# Side-chain replacements in a nanobody against a plant ferroxidase

The target was a ferroxidase from flowering plants (Mesangiospermae), possibly one domain of the full protein: MFPTFPLTLQNQVLTLRLGELGTYVVNKQAPNRQIWLSSPVSGPSRFDWDAPTNCWIYRRTGANLVELLEKEIGELCGTPVELS

The starting binder was a nanobody (VHH) of 125 residues: QVQLVESGGGSVQAGGSLRLSCAASGSTSSVFSYGWFRQAPGKEREGVAALLPFFGSTYYANSVKGRFTVSLDNAKNTVYLQMNSLKPEDTALYYCAAVLKFPLHPLVKEQYQYWGQGTQVTVSA

Backbone model:
């Protein structure tokens, strides 16, 4: 069964509500070219745009934001992680 | 409600290029992912490329990586698929798709809610 969760995408803010599992808030900070993540799993973090790879990168580890979300949401929902 | 209209299809010789356009209208600010799909005669519709506007991230099927580029013009609400180094096996009806939910699998057709009518691309040897 593929879970369905409320998604709000408005004014550069993505909110994904997973019920009792927690809430992701992803805030796009266009002036700084950053995305600020509030994760119920990993807590707050900031990602920078990496032009060579066209993705959002956590500078300390090189982690890709979308891959991180796929991994964490997959673990919270008990669904295997699929790489993009 | 999102409406999608593809254009830019046509006939081209192998090695040539085409750019497909997908004009989106309606609730476009709520679109979380745009996808390009294709269907050759006798085959299932397959994912080709996808773009997530919020993240700016793109995804490509292995068969088109390095040759195709998906992009979005937010001002025009138009998604493009630039197709270079075309091969006869790229011949197909190309569809634009959109979804208002987070697609864990951006190249999977079942993830998408809205579809265009398609535009034909024919690549001759």
């Amino acid at each position: 069964m593929f879970p369905t969760f409320p998604l709000t995408l408005q004014n550069q803010v993505l909110t994904l509500r997973l019920g009792e599992l927690g809430t992701y808030v992803v805030n796009k900070q266009a002036p700084n070219r950053q995305i600020w993540l509030s994760s119920p799993v990993s807590g707050p973090s900031r990602f920078d745009w990496d032009a060579p790879t066209n993705c959002w990168i956590y500078r300390r580890t090189g982690a890709n934001l979308v891959e991180l979300l796929e991994k964490e949401i997959g673990e919270l929902c008990g669904t295997p992680v699929e790489l993009s | 409600q999102v409406q999608l209209v593809e254009s830019g299809g046509g006939s081209v010789q192998a090695g040539g290029s085409l750019r497909l356009s997908c004009a989106a209208s309606g609730s476009t600010s709520s679109v979380f992912s745009y996808g390009w799909f294709r269907q050759a005669p006798g085959k299932e519709r397959e994912g080709v490329a996808a773009l997530l506007p919020f993240f700016g991230s793109t995804y490509y099927a292995n068969s088109v990586k390095g040759r195709f580029t998906v992009s979005l013009d937010n001002a025009k609400n138009t998604v493009y698929l630039q197709m270079n180094s075309l091969k006869p096996e790229d011949t197909a009806l190309y569809y634009c798709a959109a979804v208002l939910k987070f697609p864990l699998h951006p190249l999977v057709k079942e993830q998408y809610q809205y579809w265009g009518q398609g535009t034909q691309v024919t690549v001759s040897a």

Residues are numbered sequentially along each chain, without an antibody numbering scheme. All complexes described here were modelled, and every binding outcome is a prediction drawn from them rather than a measurement.

The site combined target strands bearing L7, L9, L14, L16, V26, K28 and W56, a helix bearing L65, V66, L69 and I73, and loops at both ends of the chain. The nanobody initially met it with F32 in CDR1, with F54, F55 and Y59 in CDR2, and with K101 and F102 in CDR3. Each mutant carried one replacement and was compared with the reference, meaning the best design up to that point.

## 1. G56->L

The G56->L replacement in CDR2 was expected to leave affinity about the same. Glycine had made no steady contact, whereas leucine rested against the target's W49. Elsewhere, binder F32 lost its contact with target L7, so the gain and loss may have cancelled. The starting design remained the reference.

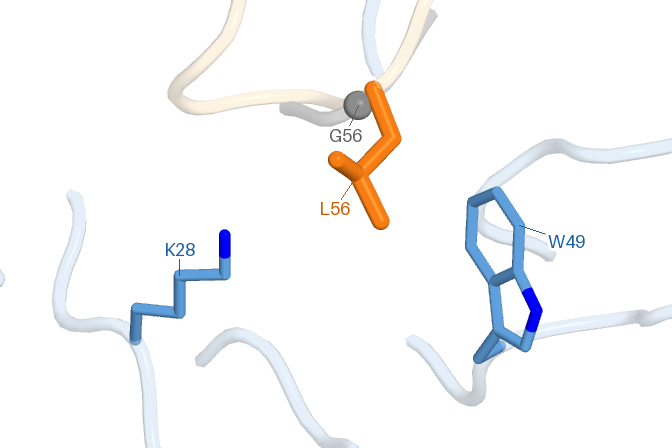
G56->L is shown with target K28 and W49, with the old side chain in gray, the new one in orange and target residues in blue, as in all the close-ups. Dashes in these pictures mark polar contacts in a single prediction; the discussion ignores those that don't recur across predictions.

## 2. H105->Y

In CDR3, H105->Y was expected to reduce affinity. Histidine had only grazed the target's F2 and E82, yet the tyrosine mutant could not be placed reliably on the target. Such light contacts did not explain the loss, although the larger ring may have been hard to accommodate. Histidine was kept.

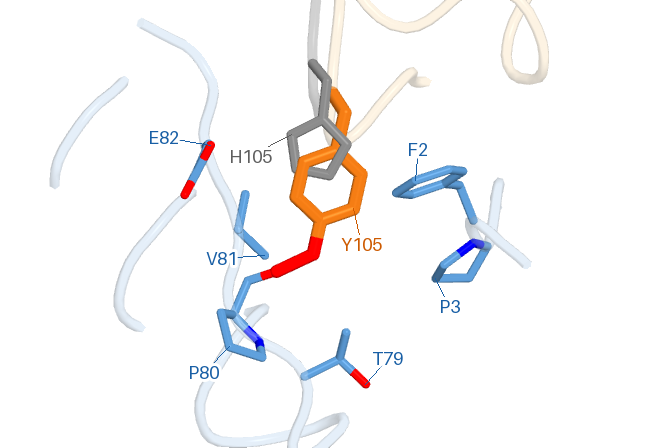
H105->Y is shown with target F2, P3 and T79 through E82.

## 3. F55->Y

Lower affinity was predicted for F55->Y in CDR2. The phenylalanine had nestled among target L14, L65, V66 and L69, while its backbone hydrogen-bonded to W56. The mutant had no dependable binding arrangement. Tyrosine adds only a hydroxyl, but burying that polar group among leucines and valine was probably costly. F55 stayed.

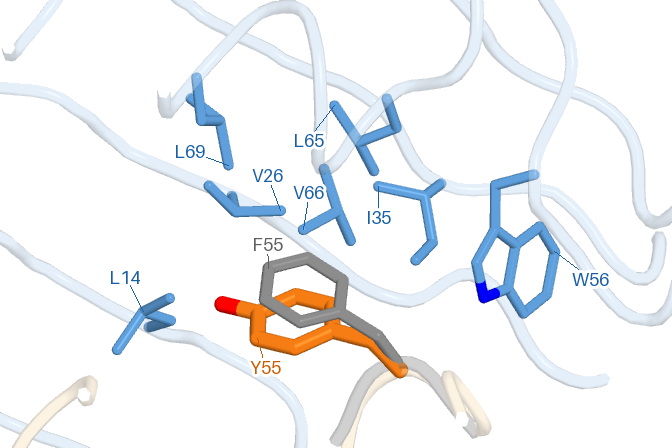
The F55->Y mutant is laid onto the earlier design's pose, with target L14, W56, L65, V66 and L69 among the residues drawn.

## 4. S29->V

The CDR1 mutant S29->V was expected to reduce affinity and was set aside. Serine had scarcely reached the target's L9, and with valine the position of the nanobody became uncertain. The contacts offered no clear cause, though a branched side chain might have disturbed the loop's shape.

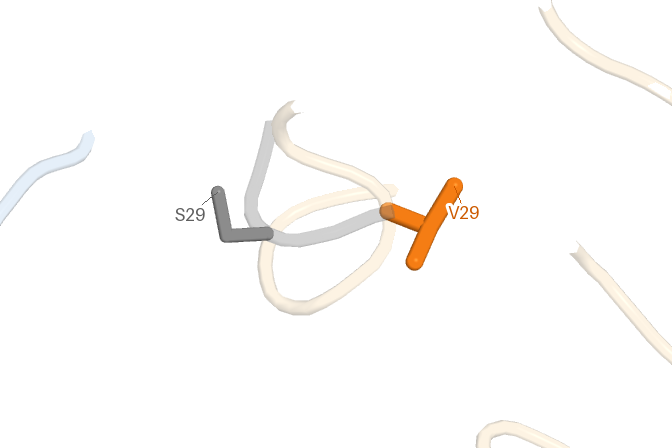
The S29->V mutant is laid onto the earlier design's pose, with no target residue near enough to be drawn.

## 5. F32->N

Replacing a CDR1 aromatic, F32->N, was expected to reduce affinity. Phenylalanine had lain against target L7 and L14, and the asparagine mutant yielded no convincing complex. A small polar amide was presumably a poor substitute for a broad nonpolar ring against these leucines. The reference was unchanged.

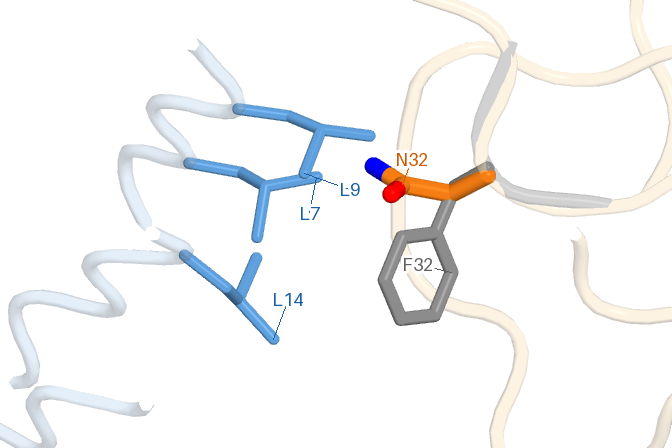
The F32->N mutant is laid onto the earlier design's pose beside target L7, L9 and L14.

## 6. F32->V

At the same position, F32->V also lowered the predicted affinity. Valine preserved nonpolar character, but the mutant could not be positioned with confidence. Hydrophobicity alone therefore seemed insufficient, and covering target L7 and L14 probably required the reach or flat face of the ring. Phenylalanine was retained.

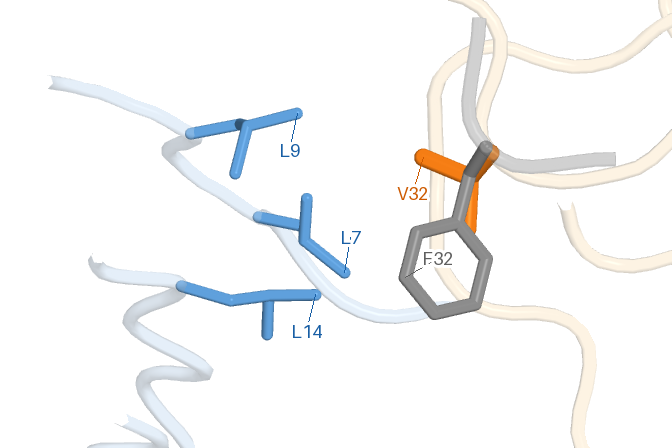
F32->V is shown next to target L7, L9 and L14.

## 7. Y59->N

The CDR2 replacement Y59->N was expected to enhance affinity greatly. Tyrosine had simply leaned on S84, the last residue of the target sequence. Asparagine kept that contact and added a hydrogen bond to the S84 backbone. Packing also appeared elsewhere, between binder L52 and target L83, binder F102 and target V81, and binder L104 and target T79.

The compact amide may have let the target's C-terminal stretch settle more closely against CDR2 and CDR3. This mutant became the reference, and N59 was carried forward.

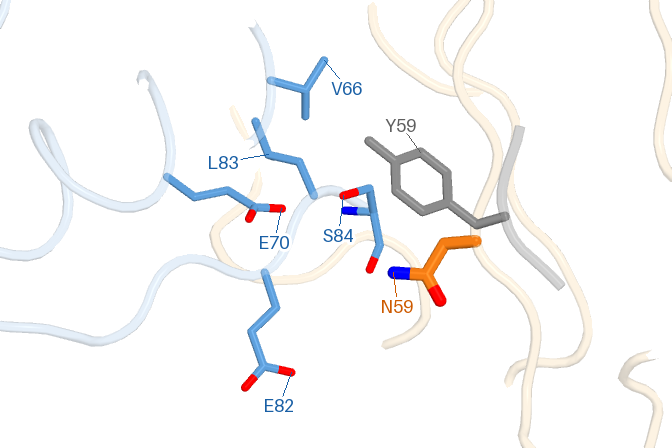
Y59->N is shown with target V66, E70, E82, L83 and S84.

## 8. L100->E

Little change in affinity was predicted for L100->E in CDR3. Leucine and glutamate both merely brushed the target's L7. A charge was probably tolerated because this side chain lay at the margin of the interface. With no clear gain, the replacement was not adopted.

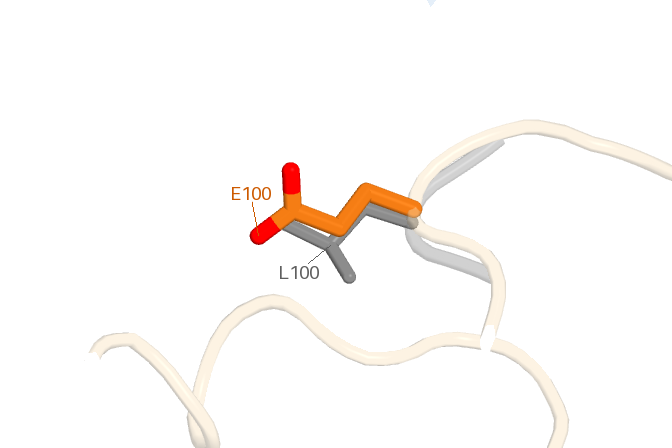
L100->E is shown with no target residue close enough to be drawn.

## 9. F32->D

F32->D in CDR1 was expected to reduce affinity sharply. The ring that had covered target L7 and L14 was gone, and no reliable bound arrangement emerged. Beyond losing nonpolar surface, aspartate would have had to shed water beside leucines that could not compensate for its charge. The Y59->N design remained the reference.

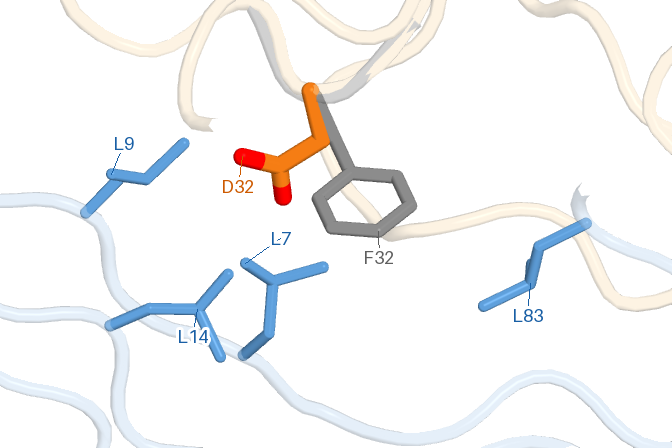
The F32->D mutant is laid onto the earlier design's pose near target L7, L9, L14 and L83.

## 10. L52->F

With L52->F in CDR2, the expected affinity was essentially unchanged. Both side chains packed against the target's L83. In the mutant, binder F32 also reached L83, and binder S57 touched S84 and hydrogen-bonded to the L83 backbone. However, binder L104 lost target T79, and binder P106 lost L83. The larger ring appeared to redistribute contacts without a net benefit, so leucine stayed.

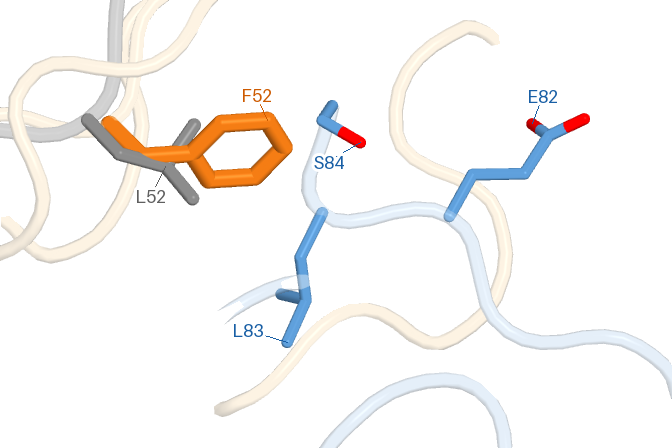
L52->F is shown beside target E82, L83 and S84.

## 11. F54->K

A large reduction in affinity was predicted for F54->K in CDR2. Phenylalanine had been surrounded by target L9, Q12, V13, L14, V26 and K28, with a backbone hydrogen bond to K28. The lysine mutant had no well-defined placement. It probably filled this largely nonpolar site poorly while bringing a positive charge near the target's own lysine. F54 was preserved.

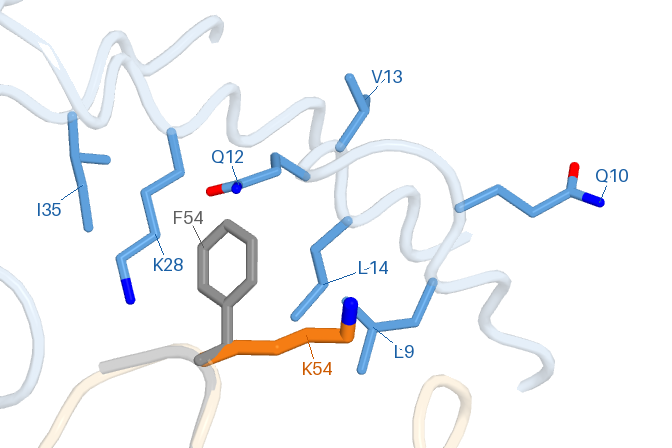
The F54->K mutant is laid onto the earlier design's pose, with target L9, Q12, V13, L14 and K28 among the residues drawn.

## 12. S30->G

The S30->G replacement in CDR1 was expected to have little effect on affinity. Serine had only skimmed the target's L9, and glycine did likewise. The serine side chain apparently contributed little here, and the reference stood.

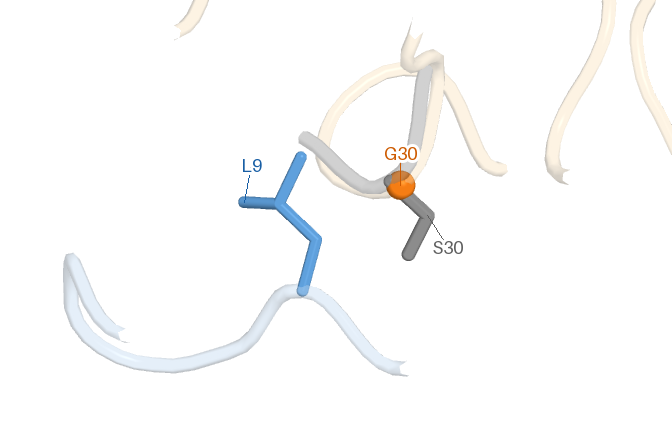
S30->G is shown near target L9.

## 13. L104->V

In CDR3, L104->V was expected to enhance affinity. Leucine had contacted target P3 and T79, whereas valine packed against F2, P3 and V81. Both made a backbone-to-backbone hydrogen bond with target E82. The shorter side chain may have fitted better where the two ends of the target met, and valine's preference for an extended backbone could have supported the pairing. This mutant, carrying N59 and V104, became the reference.

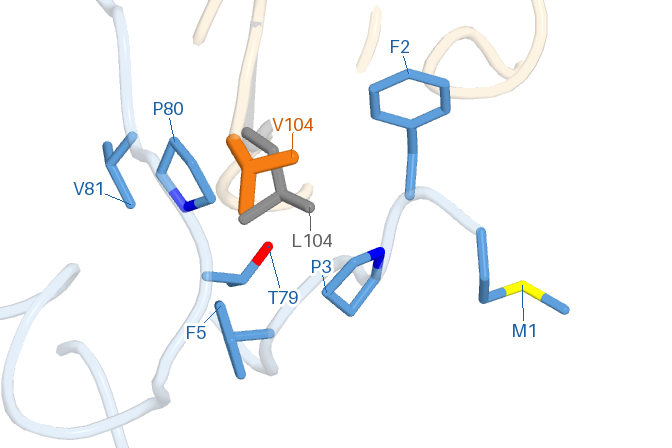
L104->V is shown with target residues including F2, P3, T79 and V81.

## 14. F32->K

The CDR1 mutant F32->K was expected to reduce affinity substantially and was not kept. Once the ring against target L7 and L14 was removed, the model again gave no trustworthy complex. Lysine's length did not rescue it. Taken with the aspartate result, this suggested that the leucine patch disfavored charge of either sign.

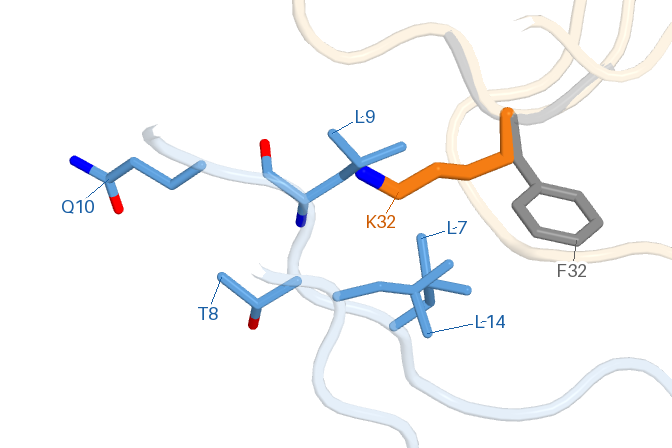
The F32->K mutant is laid onto the earlier design's pose beside target L7 through Q10 and L14.

## 15. P106->V

Enhanced affinity was predicted for P106->V in CDR3. Proline had packed against the target's L83. Valine maintained that contact and formed a backbone-to-backbone hydrogen bond with target E82, while binder F32 gained contact with L83.

Proline lacks a backbone NH, so replacing it probably supplied a donor that extended the strand-like pairing at binder position 104. V106 joined N59 and V104 in the new reference.

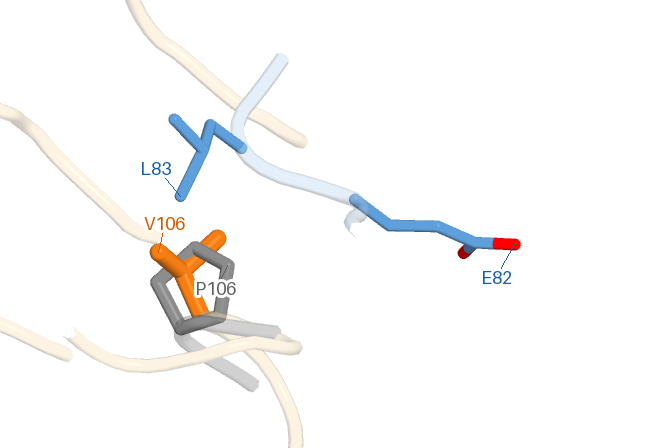
P106->V is shown with target E82 and L83.

## 16. K101->Q

K101->Q in CDR3 left the expected affinity about level. Lysine had rested against the target's T4. Glutamine did so too and added a hydrogen bond to it, while binder N59 gained contact with target L83. These additions brought no clear advantage, perhaps because the new bond merely replaced one with water. Lysine was retained.

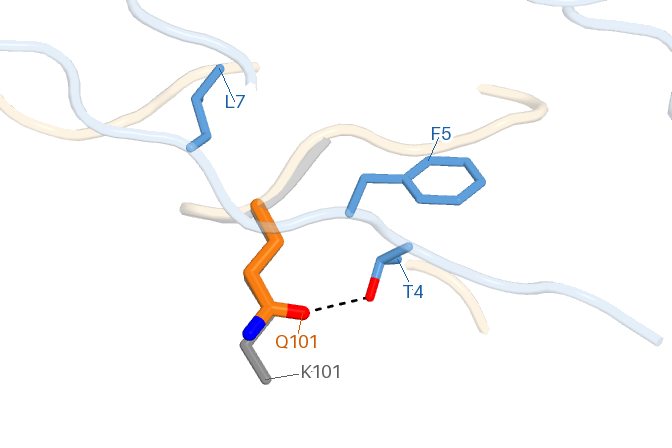
K101->Q is shown with target T4, F5 and L7.

## The resulting design and the target's preferences

The best design overall combined Y59->N, L104->V and P106->V. It was expected to have much higher affinity than the starting nanobody, and its interface was modelled with confidence.

Its sequence was: QVQLVESGGGSVQAGGSLRLSCAASGSTSSVFSYGWFRQAPGKEREGVAALLPFFGSTNYANSVKGRFTVSLDNAKNTVYLQMNSLKPEDTALYYCAAVLKFPVHVLVKEQYQYWGQGTQVTVSA

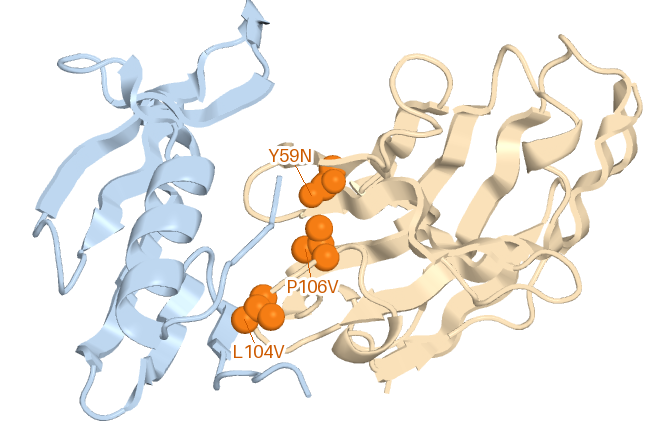
The whole final complex is shown with the target in pale blue, the binder in pale orange and the side chains that differ from the start as orange spheres.

The predictions favored a core of phenylalanines on the binder. F32 covered target L7, L14 and L83, F54 sat among L9, L14, V26 and K28, and F55 lay between the strands and helix residues L65, V66 and L69. Binder F102, which was never varied, packed against target F5, L16, I73 and L83 and paired with the F5 backbone.

Along the target's C-terminal stretch, the models favored compact side chains and backbone hydrogen bonds. These came from an asparagine at binder position 59, bonding to S84, and valines at 104 and 106, pairing with E82. Between the valines, binder H105 also hydrogen-bonded to E82 in the final complex. The replacements tried at binder positions 30, 52, 56, 100 and 101 made little predicted difference.

The predictions argued against a smaller, polar or charged side chain at binder position 32, lysine at 54 and an added hydroxyl at 55. They also disfavored valine at 29 and tyrosine at 105, for less evident reasons. Overall, they favored keeping aromatic rings on the target's nonpolar surface while offering hydrogen-bond partners to its C-terminal backbone.